How does a small helical protein grip a surface that is oily in the middle and charged at the edges? The site here, on an HTH DtxR-type domain-containing protein from Hornefia, offers leucines, isoleucines and a methionine alongside lysines and glutamates. A binder has to cover the greasy parts without stranding polar groups away from water. All structures and binding effects that follow are predictions, with no measurements behind them.

The target: MKLTSSHLKYLLAIYEIAKETPEVSSSGIARKLSVSKPSVSTMLVSLQERGFLVKERYGKVHLTDSGYQIARRISENVDTLVDNLPKTGLALTSGEIHAIACIVATEMPDKNFTSV

The starting design, a 70-residue minibinder: MTKEEYKEKVKENQKDPEKLLELAEEFVEEEGGEEAKEHFERFKERIKKYNRLKMLIALVMFPMVWVNNQ

The binder's fourth helix lies across the target's hydrophobic residues, with I57 against L90, L92 and I100, and M61 against L81 and L85. Its third helix and the following loop gather around the target's E107, while its first helix reaches the target's K87 and L90. Mutations are always in the binder.

The first trial changes Q to Y at position 14 and M to E at position 64. This variant is predicted to lose a great deal of affinity, and it has no reliable bound pose. In the starting design, the loop residue Q14 hydrogen bonds to the backbone of the target's G89, and M64, in helix 4, rests on the target's T88 and V116. Putting a charge against those side chains may be costly, but the bulky tyrosine could also be responsible.

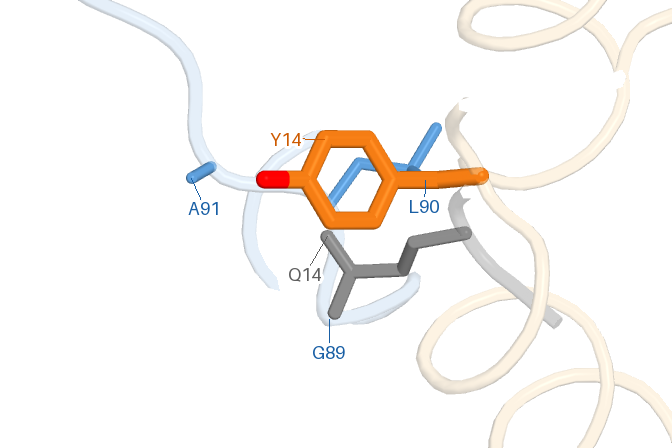
Q to Y at position 14, overlaid on the earlier pose near the target's G89, L90 and A91, with the old side chain gray, the new one orange and target residues blue. Only one of the repeated predictions is pictured each time, with dashes for its possible hydrogen bonds; a bond that most other predictions lack is treated as absent in the text.

Next comes K to Y at position 7, in helix 1. The variant is expected to bind much more strongly than the starting design, and it becomes the best design so far. K7 lay against the target's K87, one positive side chain beside another. Y7 spreads over the target's N84, K87 and T88 and hydrogen bonds to N84. A neutral ring probably suits this ledge because it can cover the carbon portions of polar side chains. The whole pose shifts too, bringing the binder's H39 and R42 onto the target's P109.

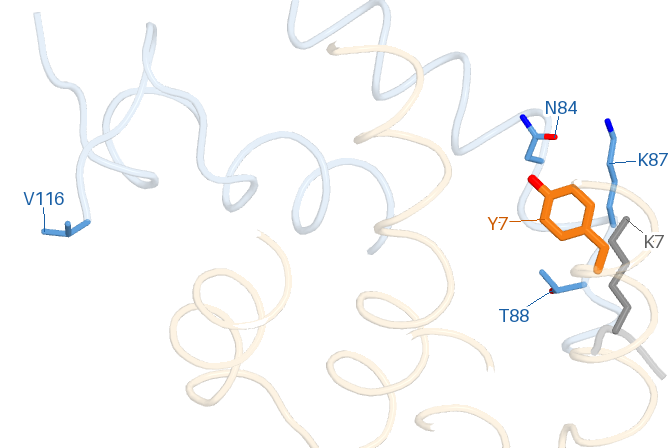
K to Y at position 7, with the target's N84, K87, T88 and V116.

With Y7 in place, R to F at position 46 renders the binder far less potent in the prediction, leaving no dependable pose. From helix 3, R46 donates hydrogen bonds to the backbone of the target's E107 and S115. Phenylalanine has no donors to offer, which is the likely problem.

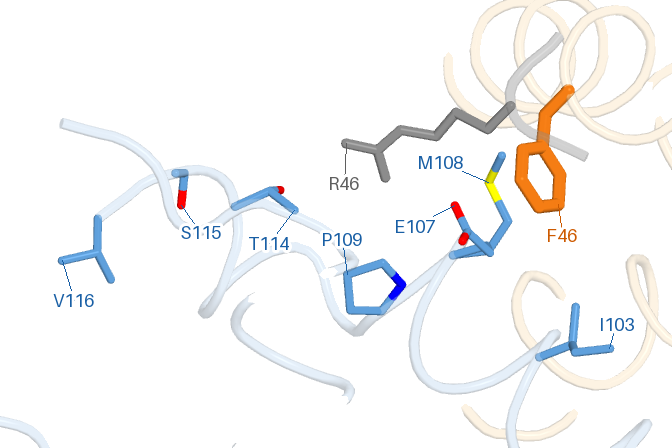
R to F at position 46, with target residues including E107, M108 and S115.

Trial 4 combines E to D at position 35, Y to F at position 50 and K to L at position 54. From what the model says, the set likely diminishes binding. Position 35 gives up only a faint touch on the target's K111, and L54 adds contact with the target's I100. F50, in the loop before helix 4, still sits on the target's I103 and E107 but loses the hydrogen bonds to K9 and E107. The missing hydroxyl is a plausible cause, though it is not tested alone.

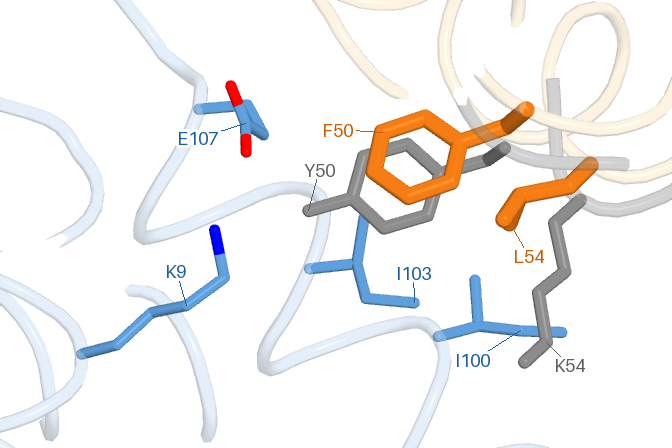
Y to F at position 50 and K to L at position 54, with the target's K9, I100, I103 and E107.

Setting K to E at position 3 against the best design so far gives a tie in predicted binding, and K3 stays. Neither residue holds a steady contact from this spot in helix 1, which may be why reversing the charge matters so little. Y7's hydrogen bond to the target's N84 also disappears, suggesting that this bond is dispensable.

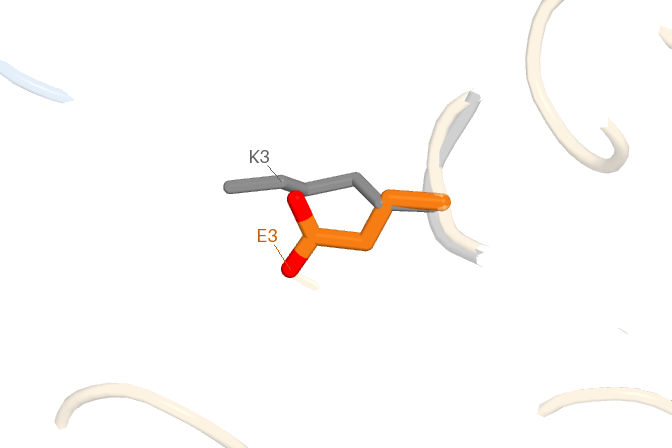
K to E at position 3, with no target residue close enough to be drawn.

Trial 6 makes three mutations in helix 3: R to M at position 42, R to I at position 46 and K to R at position 49. I read the prediction as a large loss for binding, with no trustworthy pose. R42 had leaned on the target's P109, and K49 had formed a salt bridge with the target's E107. Arginine preserves the charge at 49, but isoleucine cannot replace R46's hydrogen bonds, and that loss could be enough.

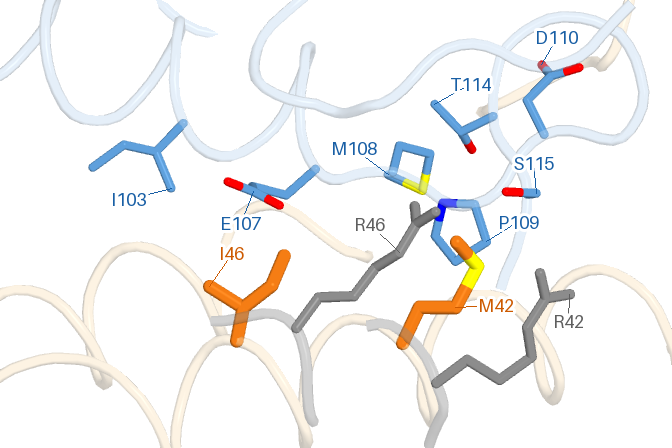
R to I at position 46 and R to M at position 42, overlaid on the earlier pose near the target's E107, P109 and S115.

The variant with F to A at position 43 and V to I at position 65 is expected to lose much of its affinity. F43, in helix 3, covers the target's V104, E107, M108 and P109, whereas alanine reaches only M108. In helix 4, I65 keeps the target's N77 and L81 but trades V104 and M108 for D110. Both mutations thin the packing around the same hydrophobic patch, so either could account for the drop.

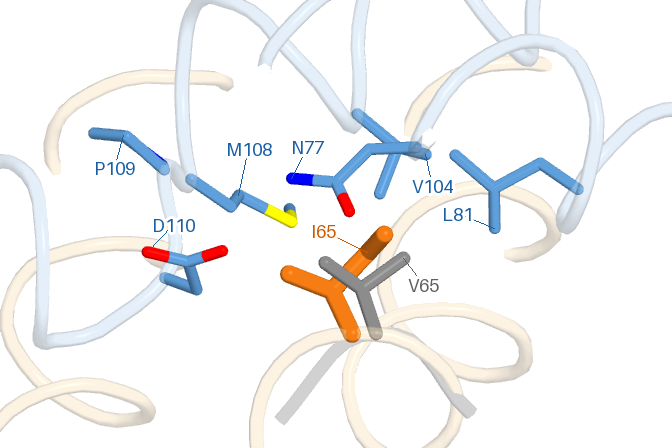
V to I at position 65, with target residues including L81, V104, M108 and D110.

Trial 8 takes V to A at position 10, V to G at position 65 and N to D at position 68. Binding is predicted to be far weaker than in the best design so far, and no convincing pose emerges. V10 had touched the target's T88, V65 had nestled among its L81, V104 and M108, and N68 had hydrogen bonded to its T80. Trimming both valines removes hydrophobic surface, and glycine may also loosen helix 4.

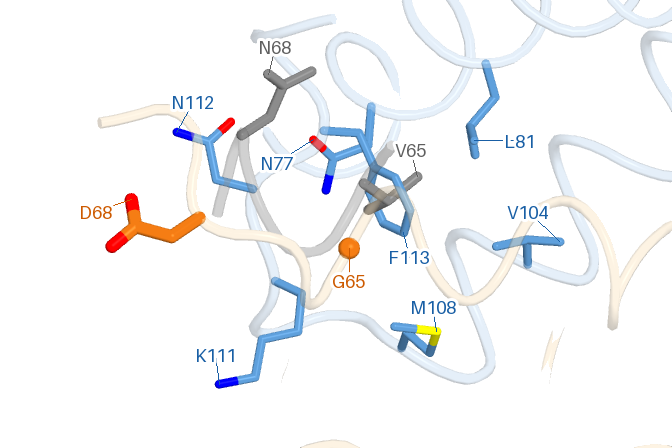
V to G at position 65 and N to D at position 68, with target residues including L81, V104 and M108.

Pairing Y to F at position 6 with Y to K at position 7 makes the binder much less potent, as modelled. Position 6 has no stable target contact either way. The restored K7 only grazes the target's K87, T88 and V116, and the pose shifts again. Since position 7 was changed alone in trial 2, losing its ring is the likeliest explanation.

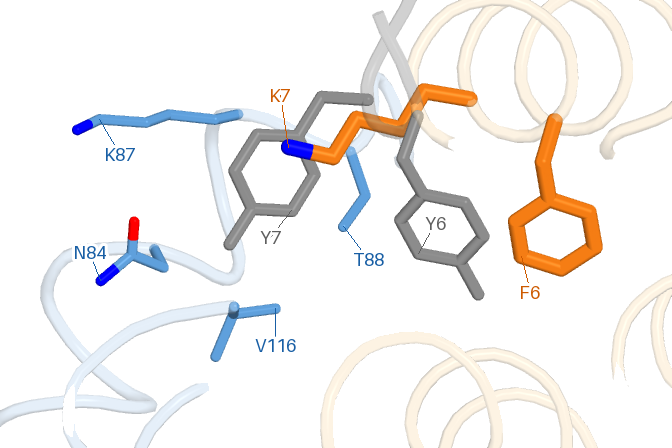
Y to K at position 7 and Y to F at position 6, with the target's N84, K87, T88 and V116.

Trial 10 brings H to I at position 39 and R to Y at position 46. According to the model, the pair likely diminishes binding sharply, and the bound pose becomes uncertain. H39, in helix 3, had rested on the target's P109. Tyrosine can donate a hydrogen bond, but its rigid ring and lone hydroxyl are probably a poor substitute for arginine's flexible, charged reach toward the target's backbone.

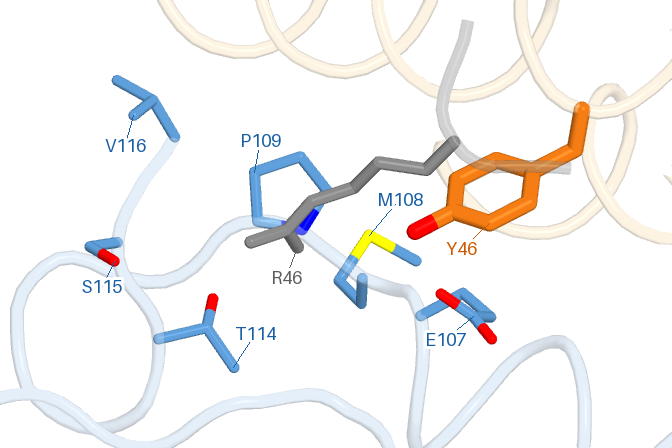
R to Y at position 46, overlaid on the earlier pose near the target's E107, P109 and S115.

For R to L at position 46 with N to Q at position 69, the predicted advantage goes to the best design so far by a wide margin. The variant finds no settled pose. N69, near the end of helix 4, had hydrogen bonded to the target's N77, and glutamine keeps that amide on a longer arm. Leucine offers nothing to the backbone oxygens that R46 engages, making it the stronger suspect.

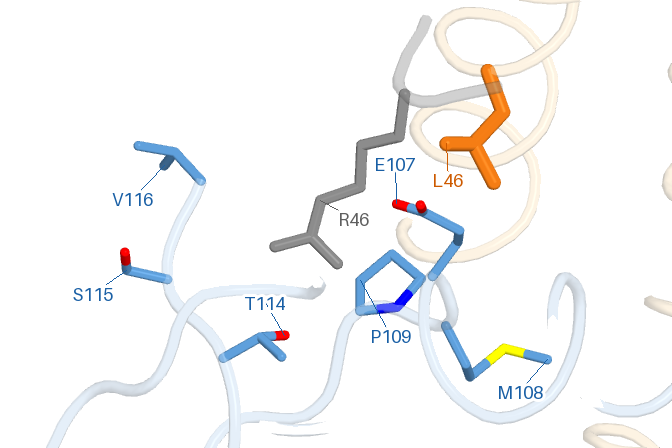
R to L at position 46, overlaid on the earlier pose near the target's E107, M108 and S115.

As I see the computed result, V to S at position 10 with N to Y at position 69 is a major loss for binding. S10 only brushes the target's T88, where valine packed firmly, and Y69 gives up the bond to the target's N77 without finding a lasting partner. The binder's R42 and F43 also leave the target's P109, so the disturbance seems to spread beyond the mutated sites.

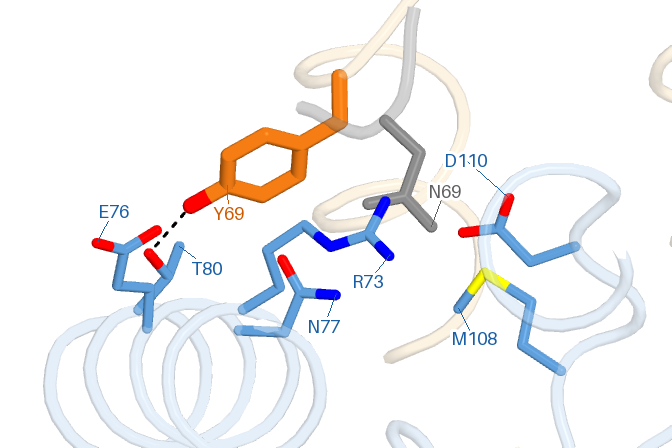
N to Y at position 69, with target residues including E76, N77 and T80.

Trial 13 changes Q to E at position 14 and A to D at position 58. The variant is predicted to lose affinity heavily and cannot be placed on the target with confidence. By now Q14 only skims the target's G89 and L90. A58, in helix 4, lightly touches the target's I100 and V104, and an aspartate there would probably be shut away from water with no counter-charge.

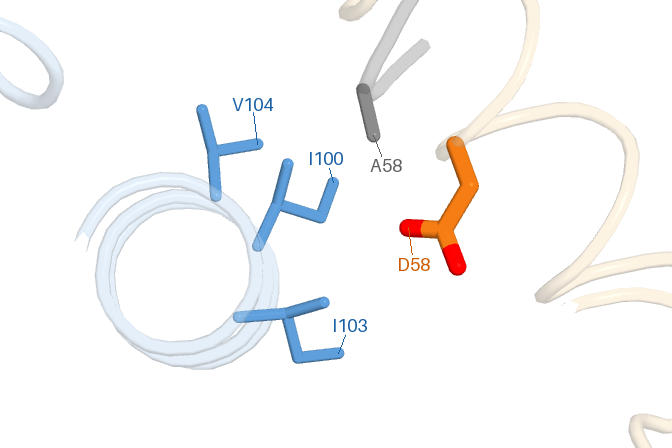
A to D at position 58, with the target's I100, I103 and V104.

On its own, A to E at position 58 is predicted to give far weaker binding than the best design so far, again without a credible pose. This isolates the position and supports the idea that a larger, acidic side chain does not fit against the target's I100 and V104. Size and charge remain entangled, but a light contact evidently need not mean room to spare.

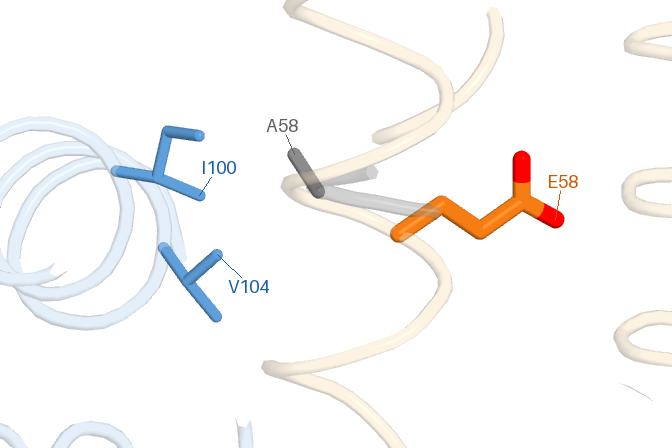
A to E at position 58, overlaid on the earlier pose near the target's I100 and V104.

Changing I to V at position 47 and M to V at position 64 renders the binder more potent by prediction, and this becomes the best design so far. V47, in helix 3, keeps isoleucine's contact with the target's E107. M64 had only a marginal touch on the target's L81, while V64 settles against its N84, and the binder's V10 picks up the target's L90. Compact side chains may let the helices seat better, but these modest changes do not clearly explain the gain.

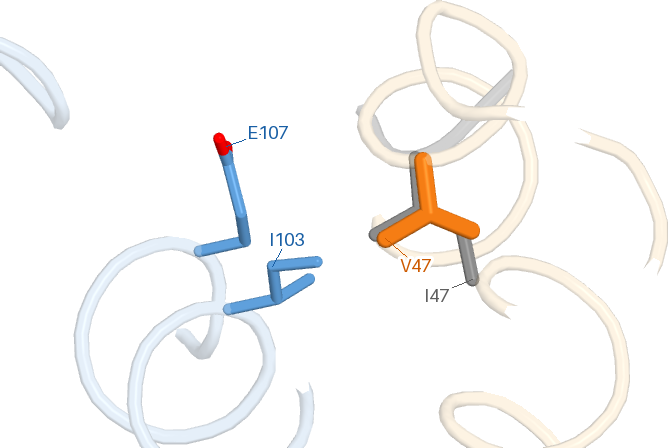
I to V at position 47, with the target's I103 and E107.

Trial 16 adds F to Y at position 43, K to I at position 49 and K to Y at position 54. The model says this likely enhances binding, and all three are kept. Y43 stays on the target's E107 and M108 but leaves V104. I49 makes no steady contact, ending both a salt bridge with the target's E107 and an unfavorable approach to its K9, while the binder's R46 gains a salt bridge with E107. Where K54 touched only the target's I103, Y54 covers E96, A99, I100 and I103. That broader coverage is an appealing explanation, though no mutation here can claim the credit alone.

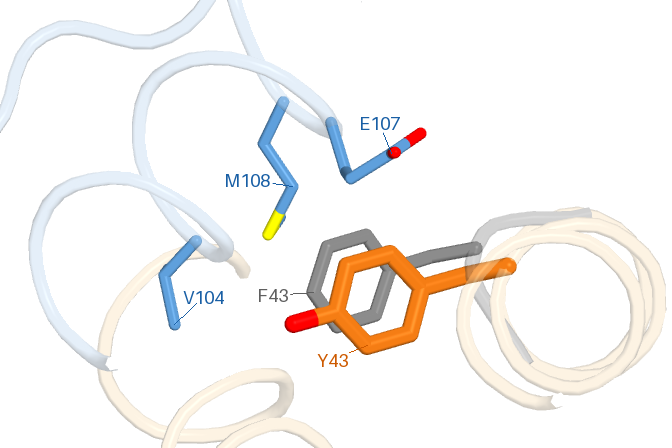
F to Y at position 43, with the target's V104, E107 and M108.

This variant is the best overall, with a confidently modelled interface and far stronger predicted binding than the start. It carries Y7, Y43, V47, I49, Y54 and V64.

The final design: MTKEEYYEKVKENQKDPEKLLELAEEFVEEEGGEEAKEHFERYKERVKIYNRLYMLIALVMFPVVWVNNQ

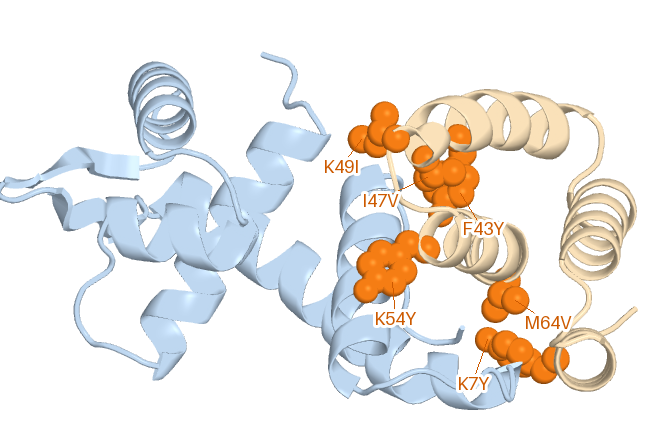
The final complex, with the target pale blue, the binder pale orange and the side chains that differ from the start as orange spheres.

For this target, the predictions favor a hydrophobic face on binder helix 4, with I57, M61, F62, V65 and W66 covering the target's L85, L90, L92, I100, M108 and F113. Around it they favor aromatic rings: tyrosine at binder position 7 over the target's K87 and T88 and, on less direct evidence, a ring at 43 against M108 and tyrosine at 54 over I100 and I103. The target's E107 appears to want polar partners, above all arginine at binder position 46 and probably the hydroxyl of Y50, which also reaches the target's K9. The predictions argue against replacing R46 with an aromatic or aliphatic residue, returning lysine to position 7, or putting an acid at 58. More tentatively, since these mutations came in groups, they discourage shrinking the binder's side chains at 10, 43 and 65 or placing a negative charge at 64.